# Side-chain replacements in an antibody against a rhodanese-related sulfurtransferase

The target, a rhodanese-related sulfurtransferase from Bacteroidota: MEVIKWLENWYQLHCDGDWEHSYGVKIETIDNPGWNVKIHLADTSLENLHVEYSLLEISETDWYGYSIKNGMFNAAGDPTKLLFLIDLFKGIVEENK

The starting antibody Fv: VH: QVQLVQSGAEVKKPGASVKVSCKAFGYTFLFYDIHWVRQAPGQGLEWVGWINAYAGKTNYAQKFQGRVTMTRDTSISTAYMELSRLRSDDTAVYYCARQYPVSSENRTLAYWGQGTMVTVSS VL: DIQMTQSPSSVSASVGDRVTIACRASQSISSVLNWYQQRPGKAPQLLIYAASNLRSGVPSRFSGSGSGTDFTLTINSLQPEDFATYYCQQGYSESLTFGGGTKLEIK

Backbone model:
């Protein structure tokens, strides 16, 4: 819950009358099964950050991976990882201020 | 905020093993690799290896392959380095350090423990 | 392993001097080169990451430059607290390597 409020505030901070009409946050389920979190970074302080895709997998049911490229944070994880993926994004934002 | 606190100094005889701990505070332990770096008296820094906190995967410097084991306990946010078959030239300060980028793109050691002196003498 | 060659191994300088320390990689590491300061009896501290980016709180008299194989750390207007050993480190490969270090002594 705390990390969801953090994401909400992050989104609000980037709503400047223009960014939110082309960009945003997308959270959806995927057929692995699992979660996908996509967050546009265009015109943010993180726009030029580049992170090659990395998969960390303990088992078929305990895994996550992400990349940052072309102005997009793109992360996925197993069904238990939604808040984990958002916390990952928060960590990246807070360490790249 | 971010802090790495290491276990205390150790004195060992040749042939023994030592296990140094590194407890992490102030961040989500699972997201960052922990590296181990040693420094013999009067010498430079020597990378020993890293452990991925999430998966437990390790990568060791070739020099230490077969003698070093890195582990972690995610429930207490603690990394460990064990070095076996100790020799006098293993006498050094052993540091843990947290990798800065979450990813492996630039392995930067932004936060360091205080160091653990390991002395190997007969 | 990527070899990191640091020069000079030591330098003596006066307060107010400009000091330049060189680091060369055995192969291109793009800009993935970090610099550390280590005071006697202390853990190393990150100064500069990715060749030229100052860590927050590092004085502006420190600067880094270079890419590929050749990198430099420059200290403008040397201060007494800059007496330390400086290390470069490549973070490009999975296996990190450090330069041999440069000991900066204040005359």
């Amino acid at each position: 819950m705390e990390v969801i409020k953090w994401l909400e505030n992050w989104y609000q901070l980037h709503c400047d009358g223009d960014w939110e009409h082309s960009y945003g946050v997308k959270i959806e389920t995927i057929d692995n099964p699992g979660w996908n979190v996509k967050i546009h970074l265009a015109d943010t302080s993180l726009e030029n950050l580049h992170v090659e895709y990395s998969l960390l997998e303990i088992s078929e049911t305990d895994w996550y991976g992400y990349s940052i490229k072309n102005g997009m944070f793109n992360a996925a994880g197993d069904p238990t990882k939604l808040l984990f993926l958002i916390d990952l994004f928060k960590g990246i934002v807070e360490e790249n201020k | 905020q971010v802090q790495l606190v290491q276990s205390g100094a150790e004195v060992k005889k040749p042939g023994a093993s030592v296990k140094v701990s590194c407890k992490a505070f102030g961040y989500t332990f699972l997201f960052y690799d922990i590296h181990w770096v040693r420094q013999a008296p009067g010498q430079g820094l020597e990378w020993v290896g890293w452990i991925n906190a999430y998966a437990g995967k390790t990568n060791y410097a070739q020099k230490f392959q077969g003698r070093v084991t890195m582990t972690r306990d995610t429930s207490i946010s603690t990394a460990y380095m064990e070095l076996s078959r100790l020799r006098s030239d293993d006498t050094a300060v052993y540091y843990c350090a947290r990798q800065y980028p979450v990813s492996s793109e630039n392995r930067t050691l932004a936060y360091w423990g205080q160091g653990t002196m390991v002395t190997v003498s007969s | 392993d990527i070899q990191m060659t640091q020069s000079p191994s030591s330098v003596s300088a006066s307060v107010g001097d400009r000091v330049t320390i060189a680091c060369r990689a055995s192969q291109s590491i793009s800009s993935v080169l970090n610099w550390y300061q280590q005071r006697p009896g202390k853990a190393p501290q990150l100064l500069i990451y990715a060749a030229s980016n100052l860590r927050s709180g590092v004085p502006s008299r420190f600067s880094g430059s270079g890419s590929g194989t050749d990198f430099t750390l420059t200290i403008n207007s040397l201060q007494p607290e800059d007496f330390a050993t400086y290390y470069c480190q490549q973070g490009y490969s999975e296996s990190l390597t450090f330069g041999g270090g440069t000991k900066l002594e204040i005359k």

Numbering is sequential along each chain, and antibody residues are marked VH or VL.

The target site has a helical part, including K81, F84, D87, L88, G91, I92 and E95, and a strand part, including L56, I58, D62, W63, Y64 and Y66. Target loops contribute L49, H50, V51, N96 and K97.

All structures and binding effects here are predictions from computer models, not measurements. Each candidate is built on and compared with the working design, the best so far.

## VH E105Y

The VH E105Y candidate seems, in prediction, to bind less strongly than the starting design. VH E105, in CDR-H3, lies against target E52, placing like charges together. Tyrosine removes that repulsion but adds a bulky ring, and the candidate has no reliable pose to show what outweighs the relief.

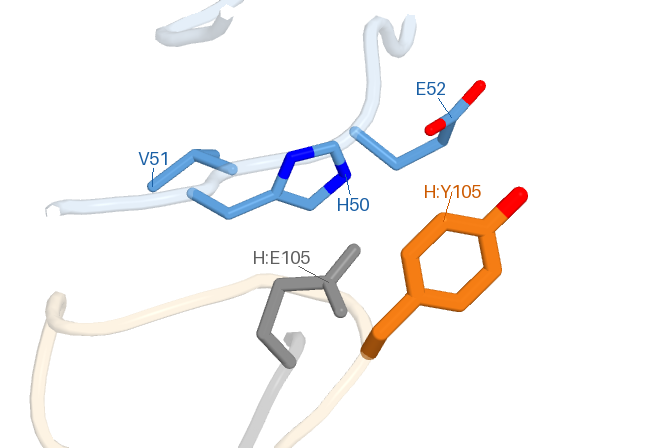
VH E105Y near target H50, V51 and E52, with the old side chain gray, the new one orange and target residues blue. These views use one predicted model apiece and draw its polar contacts as dashes; some don't hold up in repeat predictions, and the text doesn't count them.

## VH N52F

One would expect VH N52F to bind far more weakly than the working design. VH N52, in CDR-H2, rests on target L56. Phenylalanine is ordinarily a good partner for leucine, yet this complex cannot be placed with confidence, perhaps because the ring lacks room.

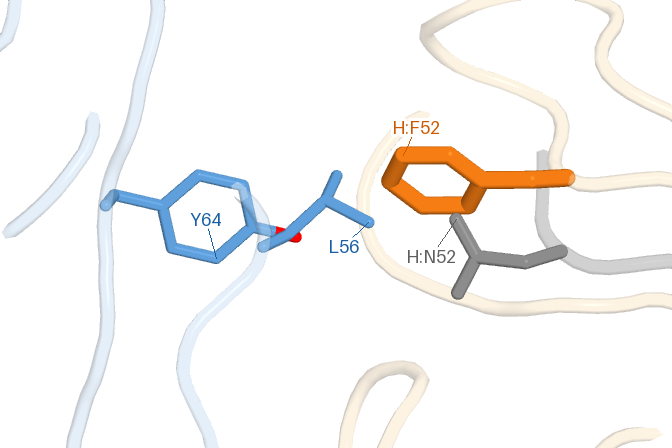
VH N52F beside target L56 and Y64.

## VH N52W

For VH N52W, the prediction is much worse binding. A still larger ring replaces the asparagine against target L56, and again no dependable pose emerges. Both aromatic replacements suggest that this position prefers something small or polar.

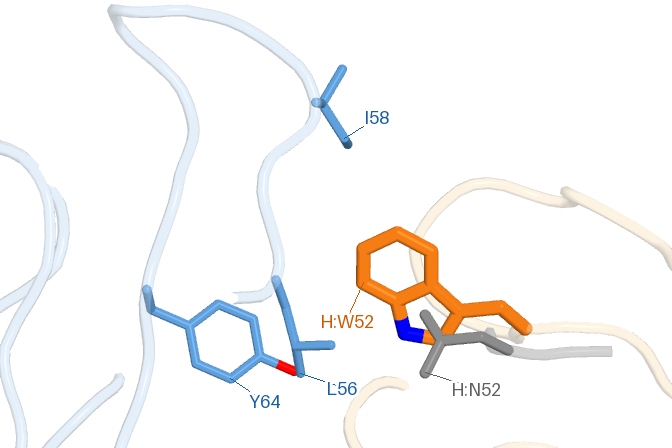
VH N52W with target L56, I58 and Y64.

## VH Y54W

With VH Y54W, predicted binding is far weaker than in the working design. VH Y54, in CDR-H2, nestles against target L56, I58, Y64, K81 and F84, and hydrogen-bonds to D62, K81 and the W63 backbone. Tryptophan is larger and lacks the hydroxyl, so it probably cannot reproduce this fit, though its placement is uncertain.

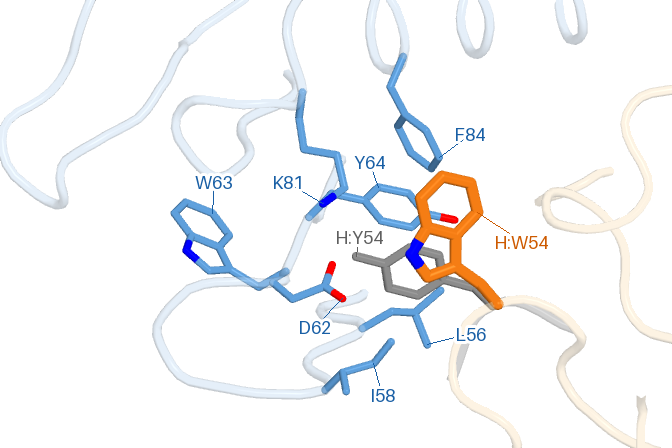
VH Y54W laid onto the earlier pose, among target L56, I58, D62, W63, Y64, K81 and F84.

## VH Y54F/R98K/Y100L

It seems from the modelling that VH Y54F/R98K/Y100L binds far less strongly. Phenylalanine removes the hydroxyl of VH Y54. In CDR-H3, lysine alters the group with which VH R98 forms a salt bridge to target E95, and leucine replaces VH Y100, which touches E95 and hydrogen-bonds to its backbone. No pose is trustworthy, and the loss cannot be assigned to any one replacement.

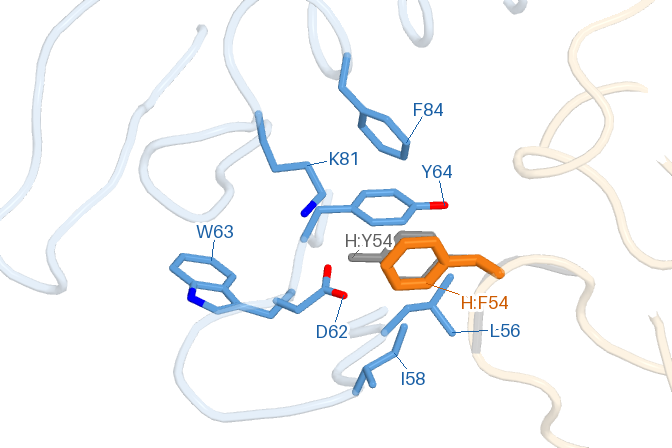
VH Y54F laid onto the earlier pose, with target residues including D62, W63 and K81.

## VH F31R/Y32F/Y54N

We would expect VH F31R/Y32F/Y54N to bind much more weakly. In CDR-H1, VH F31 lies on target F84, D87 and L88, while VH Y32 hydrogen-bonds to target E95. The replacements bring charge to a largely nonpolar patch, remove a hydroxyl and take away the ring of VH Y54. Any of these could contribute, and the new arrangement is unresolved.

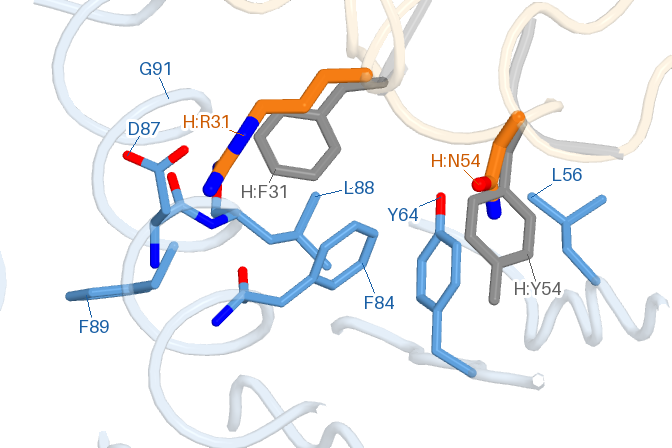
VH F31R/Y54N laid onto the earlier pose, near target L56, Y64, F84, D87 and L88.

## VH F31M

The computed verdict on VH F31M is much worse binding. Methionine keeps a nonpolar side chain for target F84 and L88, but no convincing pose results. Hydrophobicity alone appears insufficient, and a flexible, unbranched chain may fit this helical surface poorly.

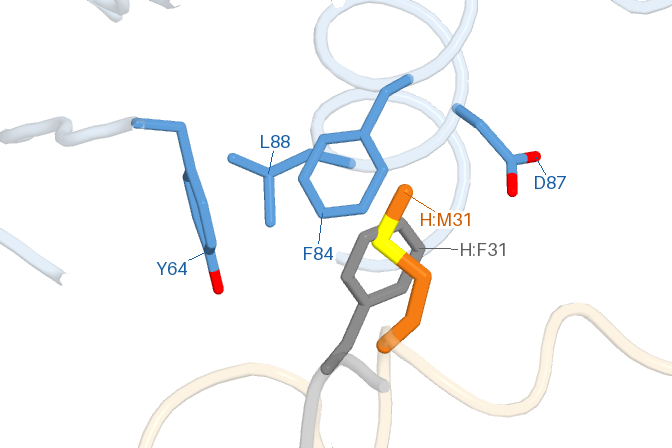
VH F31M with target Y64, F84, D87 and L88.

## VH L30A/F31N/Y32F

In the VH L30A/F31N/Y32F candidate, modelled binding is far weaker. VH L30 only grazes target Y64 and F84, whereas VH F31 covers the helix and VH Y32 bonds to target E95. Losing nonpolar surface and a hydroxyl together plausibly loosens CDR-H1, but the pose is uncertain and the effects are inseparable.

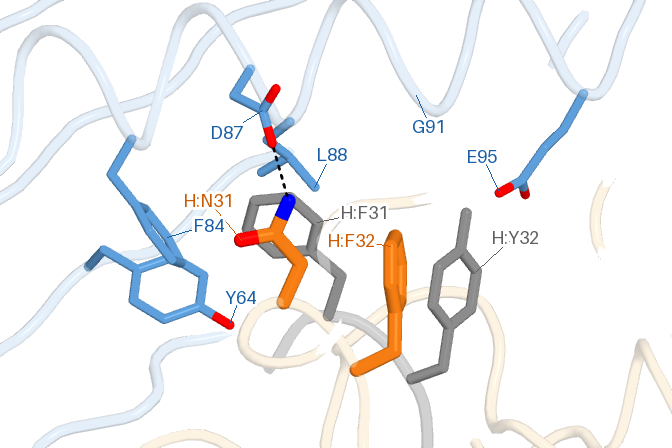
VH F31N/Y32F near target F84, D87, L88, G91 and E95.

## VH V102W

VH V102W appears, in prediction, to bind about as strongly as the working design. VH V102, in CDR-H3, contacts target Y66, L88 and I92. Tryptophan keeps I92 and trades the others for L49, E95 and N96, while VH Y100 stops packing against E95. Gains and losses may cancel, and the starting design stays in place.

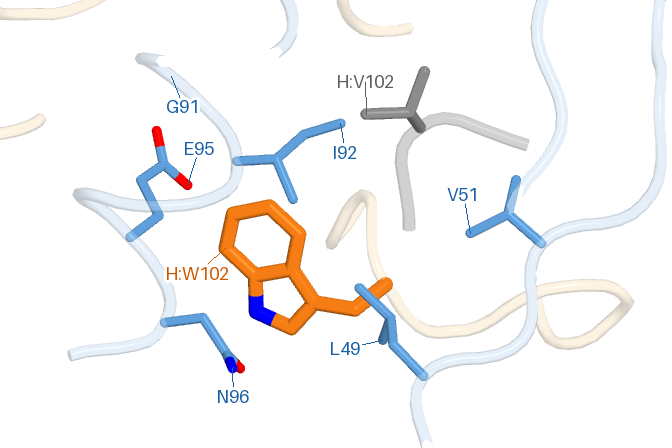
VH V102W, with the old binder laid onto the new pose, near target L49, I92, E95 and N96.

## VH P101I

One would expect VH P101I to bind more tightly. VH P101, in CDR-H3, makes no consistent contact, whereas isoleucine meets target L88, G91, I92 and E95 and forms a backbone hydrogen bond to E95. Replacing proline frees a backbone NH as well as adding a branched nonpolar side chain, and both may help. This becomes the working design.

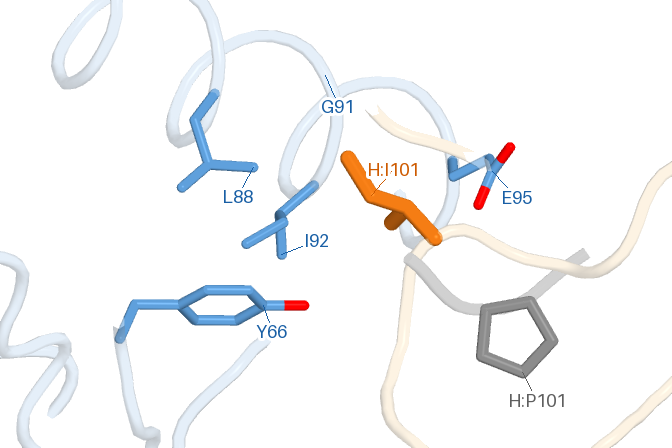
VH P101I with target Y66, L88, G91, I92 and E95.

## VH F31L

For VH F31L, the prediction is better binding. Leucine keeps the contacts with target F84, D87 and L88. Elsewhere, VH T28 gains contact with target F84, VL Y49 hydrogen-bonds to the target E95 backbone, and VH E105 no longer holds its charge near target E52.

Since methionine does poorly here, shape probably matters: compact, branched leucine may let the surrounding interface settle. The replacement is carried forward.

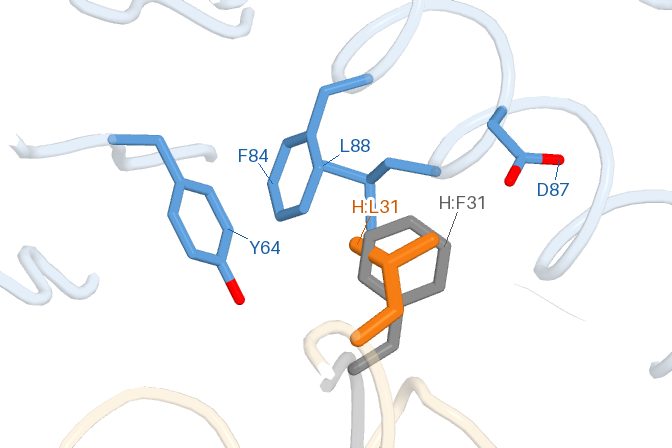
VH F31L beside target Y64, F84, D87 and L88.

## VH A53P/V102P with VL S56N

With VH A53P/V102P and VL S56N, predicted binding is stronger than in the working design. VH V102 by now touches target V51 and I92; proline lies against Y66, L88 and I92 and makes a backbone hydrogen bond to Y66. In CDR-L2, VL N56 hydrogen-bonds to the target K97 backbone, where serine has no lasting contact. VH position 53 has no steady partner before or after.

The pose shifts, so that VH Y100 and VH N106 bond to the backbones of target E95 and H50, respectively. VH I101 exchanges target L88 for L49, and VH T28 and VH Y54 leave target F84. The prolines may stiffen their loops usefully, but no replacement can be credited alone. All three enter the working design.

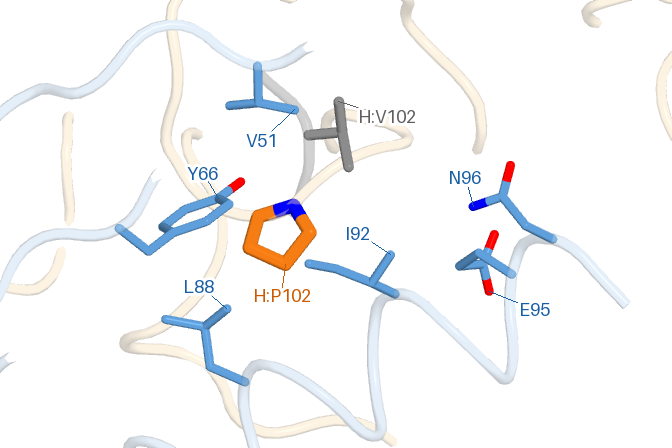
VH V102P among target V51, Y66, L88 and I92.

## VH P102I/S103Y with VL N56Q

The candidate with VH P102I/S103Y and VL N56Q seems, as modelled, to bind less strongly. VH I102 touches target L49 and I92 but lacks the proline's backbone bond to Y66. VH Y103, like the serine, only brushes the target, and VL Q56 loses the bond to target K97.

The shifted pose gives VH T28 and VH I101 some new packing but breaks the hydrogen bonds of VH Y100 and VH N106. That packing apparently fails to repay the lost bonds.

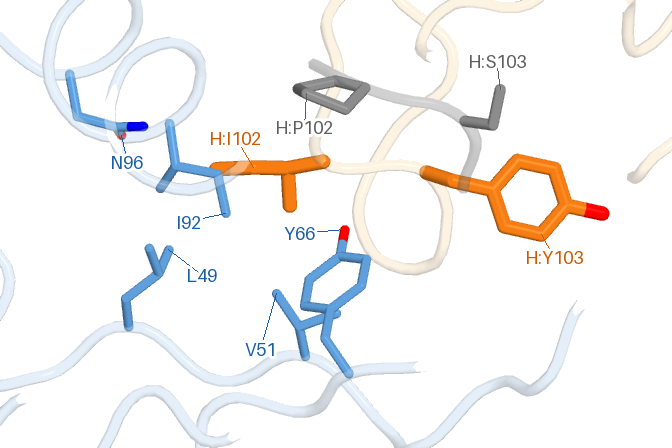
VH P102I/S103Y, with the old binder laid onto the new pose, near target L49, Y66 and I92.

## VH Y32T

We would expect VH Y32T to bind more weakly. In the working design, VH Y32 only skims target G91 and I92, and threonine makes no regular contact. The pose moves: VH I101 trades target L49 for I92 and E95, while VH P102 loses target L88 and its bond to Y66. The tyrosine may therefore help position CDR-H3.

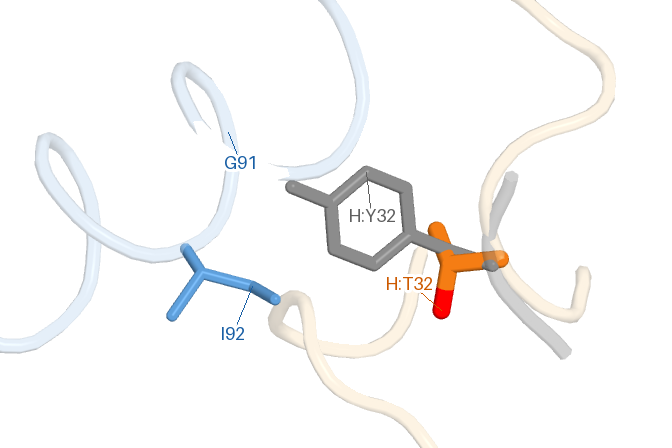
VH Y32T near target G91 and I92.

## VH T28Y/R98H/S104K

The computed verdict on VH T28Y/R98H/S104K is far worse binding. VH T28 hydrogen-bonds to target D87, VH R98 pairs with target E95, and VH S104 lightly touches target V51 and Y66. Histidine, shorter and mostly neutral, is unlikely to keep the salt bridge, and the other replacements add bulk. Without a reliable pose, these remain possible causes only.

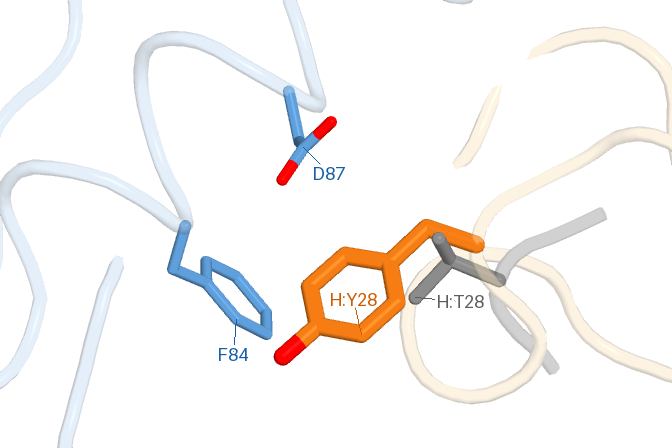
VH T28Y beside target F84 and D87.

## VH Y54R/Y100G/P102L

In the VH Y54R/Y100G/P102L candidate, predicted binding is far weaker. Arginine replaces the ring next to target K81 with a like charge, glycine removes the side chain against target E95, and leucine relaxes the backbone that bonds to target Y66. Each could be costly, although the new contacts cannot be established.

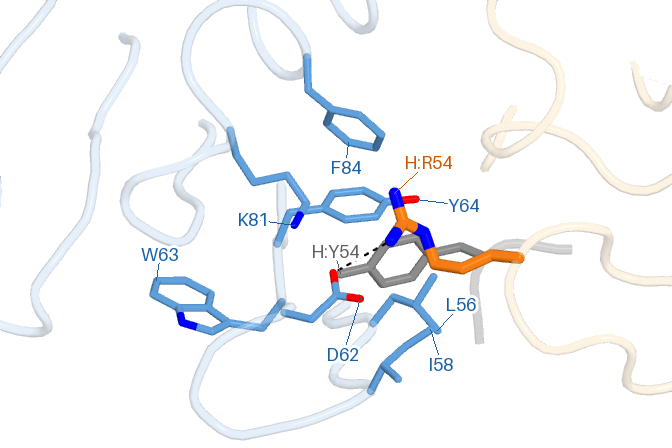
VH Y54R with target L56, I58, D62, W63, Y64, K81 and F84.

## VH Y54F/Y100R/P102R

It seems from the prediction that VH Y54F/Y100R/P102R binds far less strongly. VH Y54 again loses the hydroxyl suited to target D62 and K81. Arginines might complement target E95, but one replaces a proline lying on nonpolar L88 and I92, where burying charge is probably expensive. No settled pose distinguishes these effects.

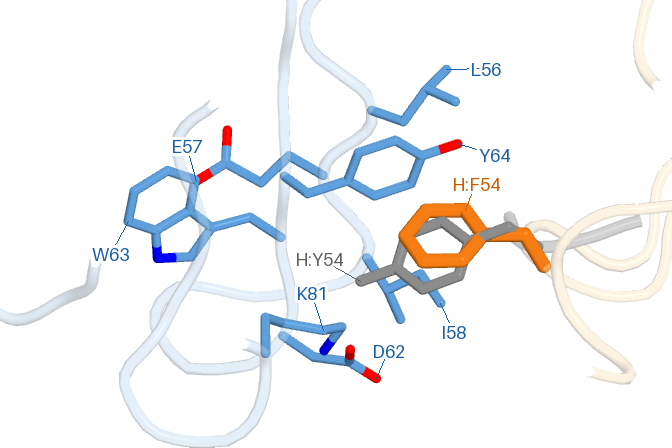
VH Y54F near target L56, D62, W63, Y64 and K81.

## VL N56E

One would expect VL N56E to bind more weakly. Asparagine hydrogen-bonds to the target K97 backbone, whereas glutamate makes only glancing contact with that lysine despite its opposite charge. Glutamine also lacks the bond, as does serine, suggesting that the length of the asparagine amide suits this spot. VL N56 stays.

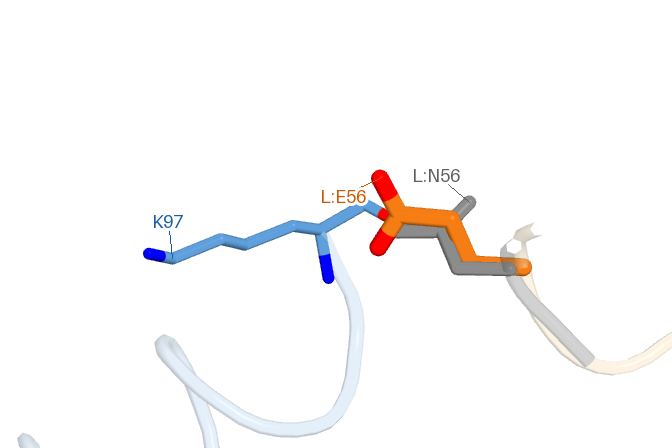
VL N56E beside target K97.

## The final design and what the target wants

The best design overall carries VH F31L/A53P/P101I/V102P and VL S56N, and is predicted to bind far better than the start, with a confidently modelled interface.

Its sequence: VH: QVQLVQSGAEVKKPGASVKVSCKAFGYTFLLYDIHWVRQAPGQGLEWVGWINPYAGKTNYAQKFQGRVTMTRDTSISTAYMELSRLRSDDTAVYYCARQYIPSSENRTLAYWGQGTMVTVSS VL: DIQMTQSPSSVSASVGDRVTIACRASQSISSVLNWYQQRPGKAPQLLIYAASNLRNGVPSRFSGSGSGTDFTLTINSLQPEDFATYYCQQGYSESLTFGGGTKLEIK

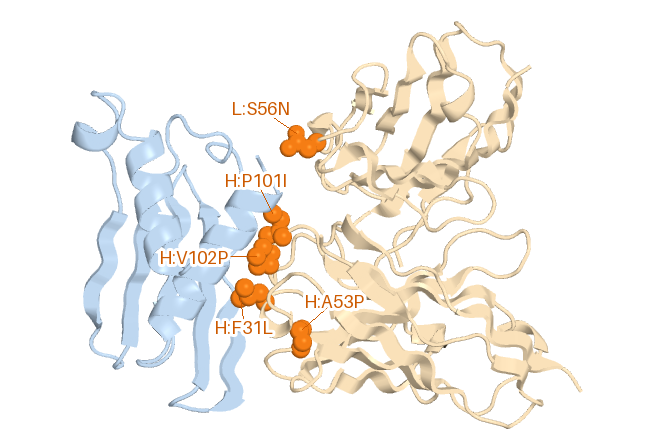
The whole final complex, with the target pale blue, the binder pale orange and side chains that differ from the start as orange spheres.

The predictions favor tyrosine at VH 54, with its ring against the target strands and hydrogen bonds to target D62, W63 and K81. On the helix, they favor leucine at VH 31 against target F84 and L88, accompanied by VH L30 on F84 and VH T28 bonding to D87.

In CDR-H3, the favored design surrounds target E95 with positively charged VH R98 and the hydrogen-bonding tyrosines VH Y100 and VH Y111. Nonpolar VH I101 meets target L49, and compact VH P102 covers target Y66, L88 and I92. Short amides, VH N106 and VL N56, reach the target backbone at H50 and K97.

The predictions disfavor large aromatics at VH 52, tryptophan at VH 54, methionine at VH 31, threonine at VH 32, tyrosine at VH 105 and glutamate at VL 56. They also argue for keeping VH R98 and VH Y100, although that evidence comes only from combined replacements. Overall, they favor close nonpolar fit and preserved hydrogen bonds over added bulk or charge.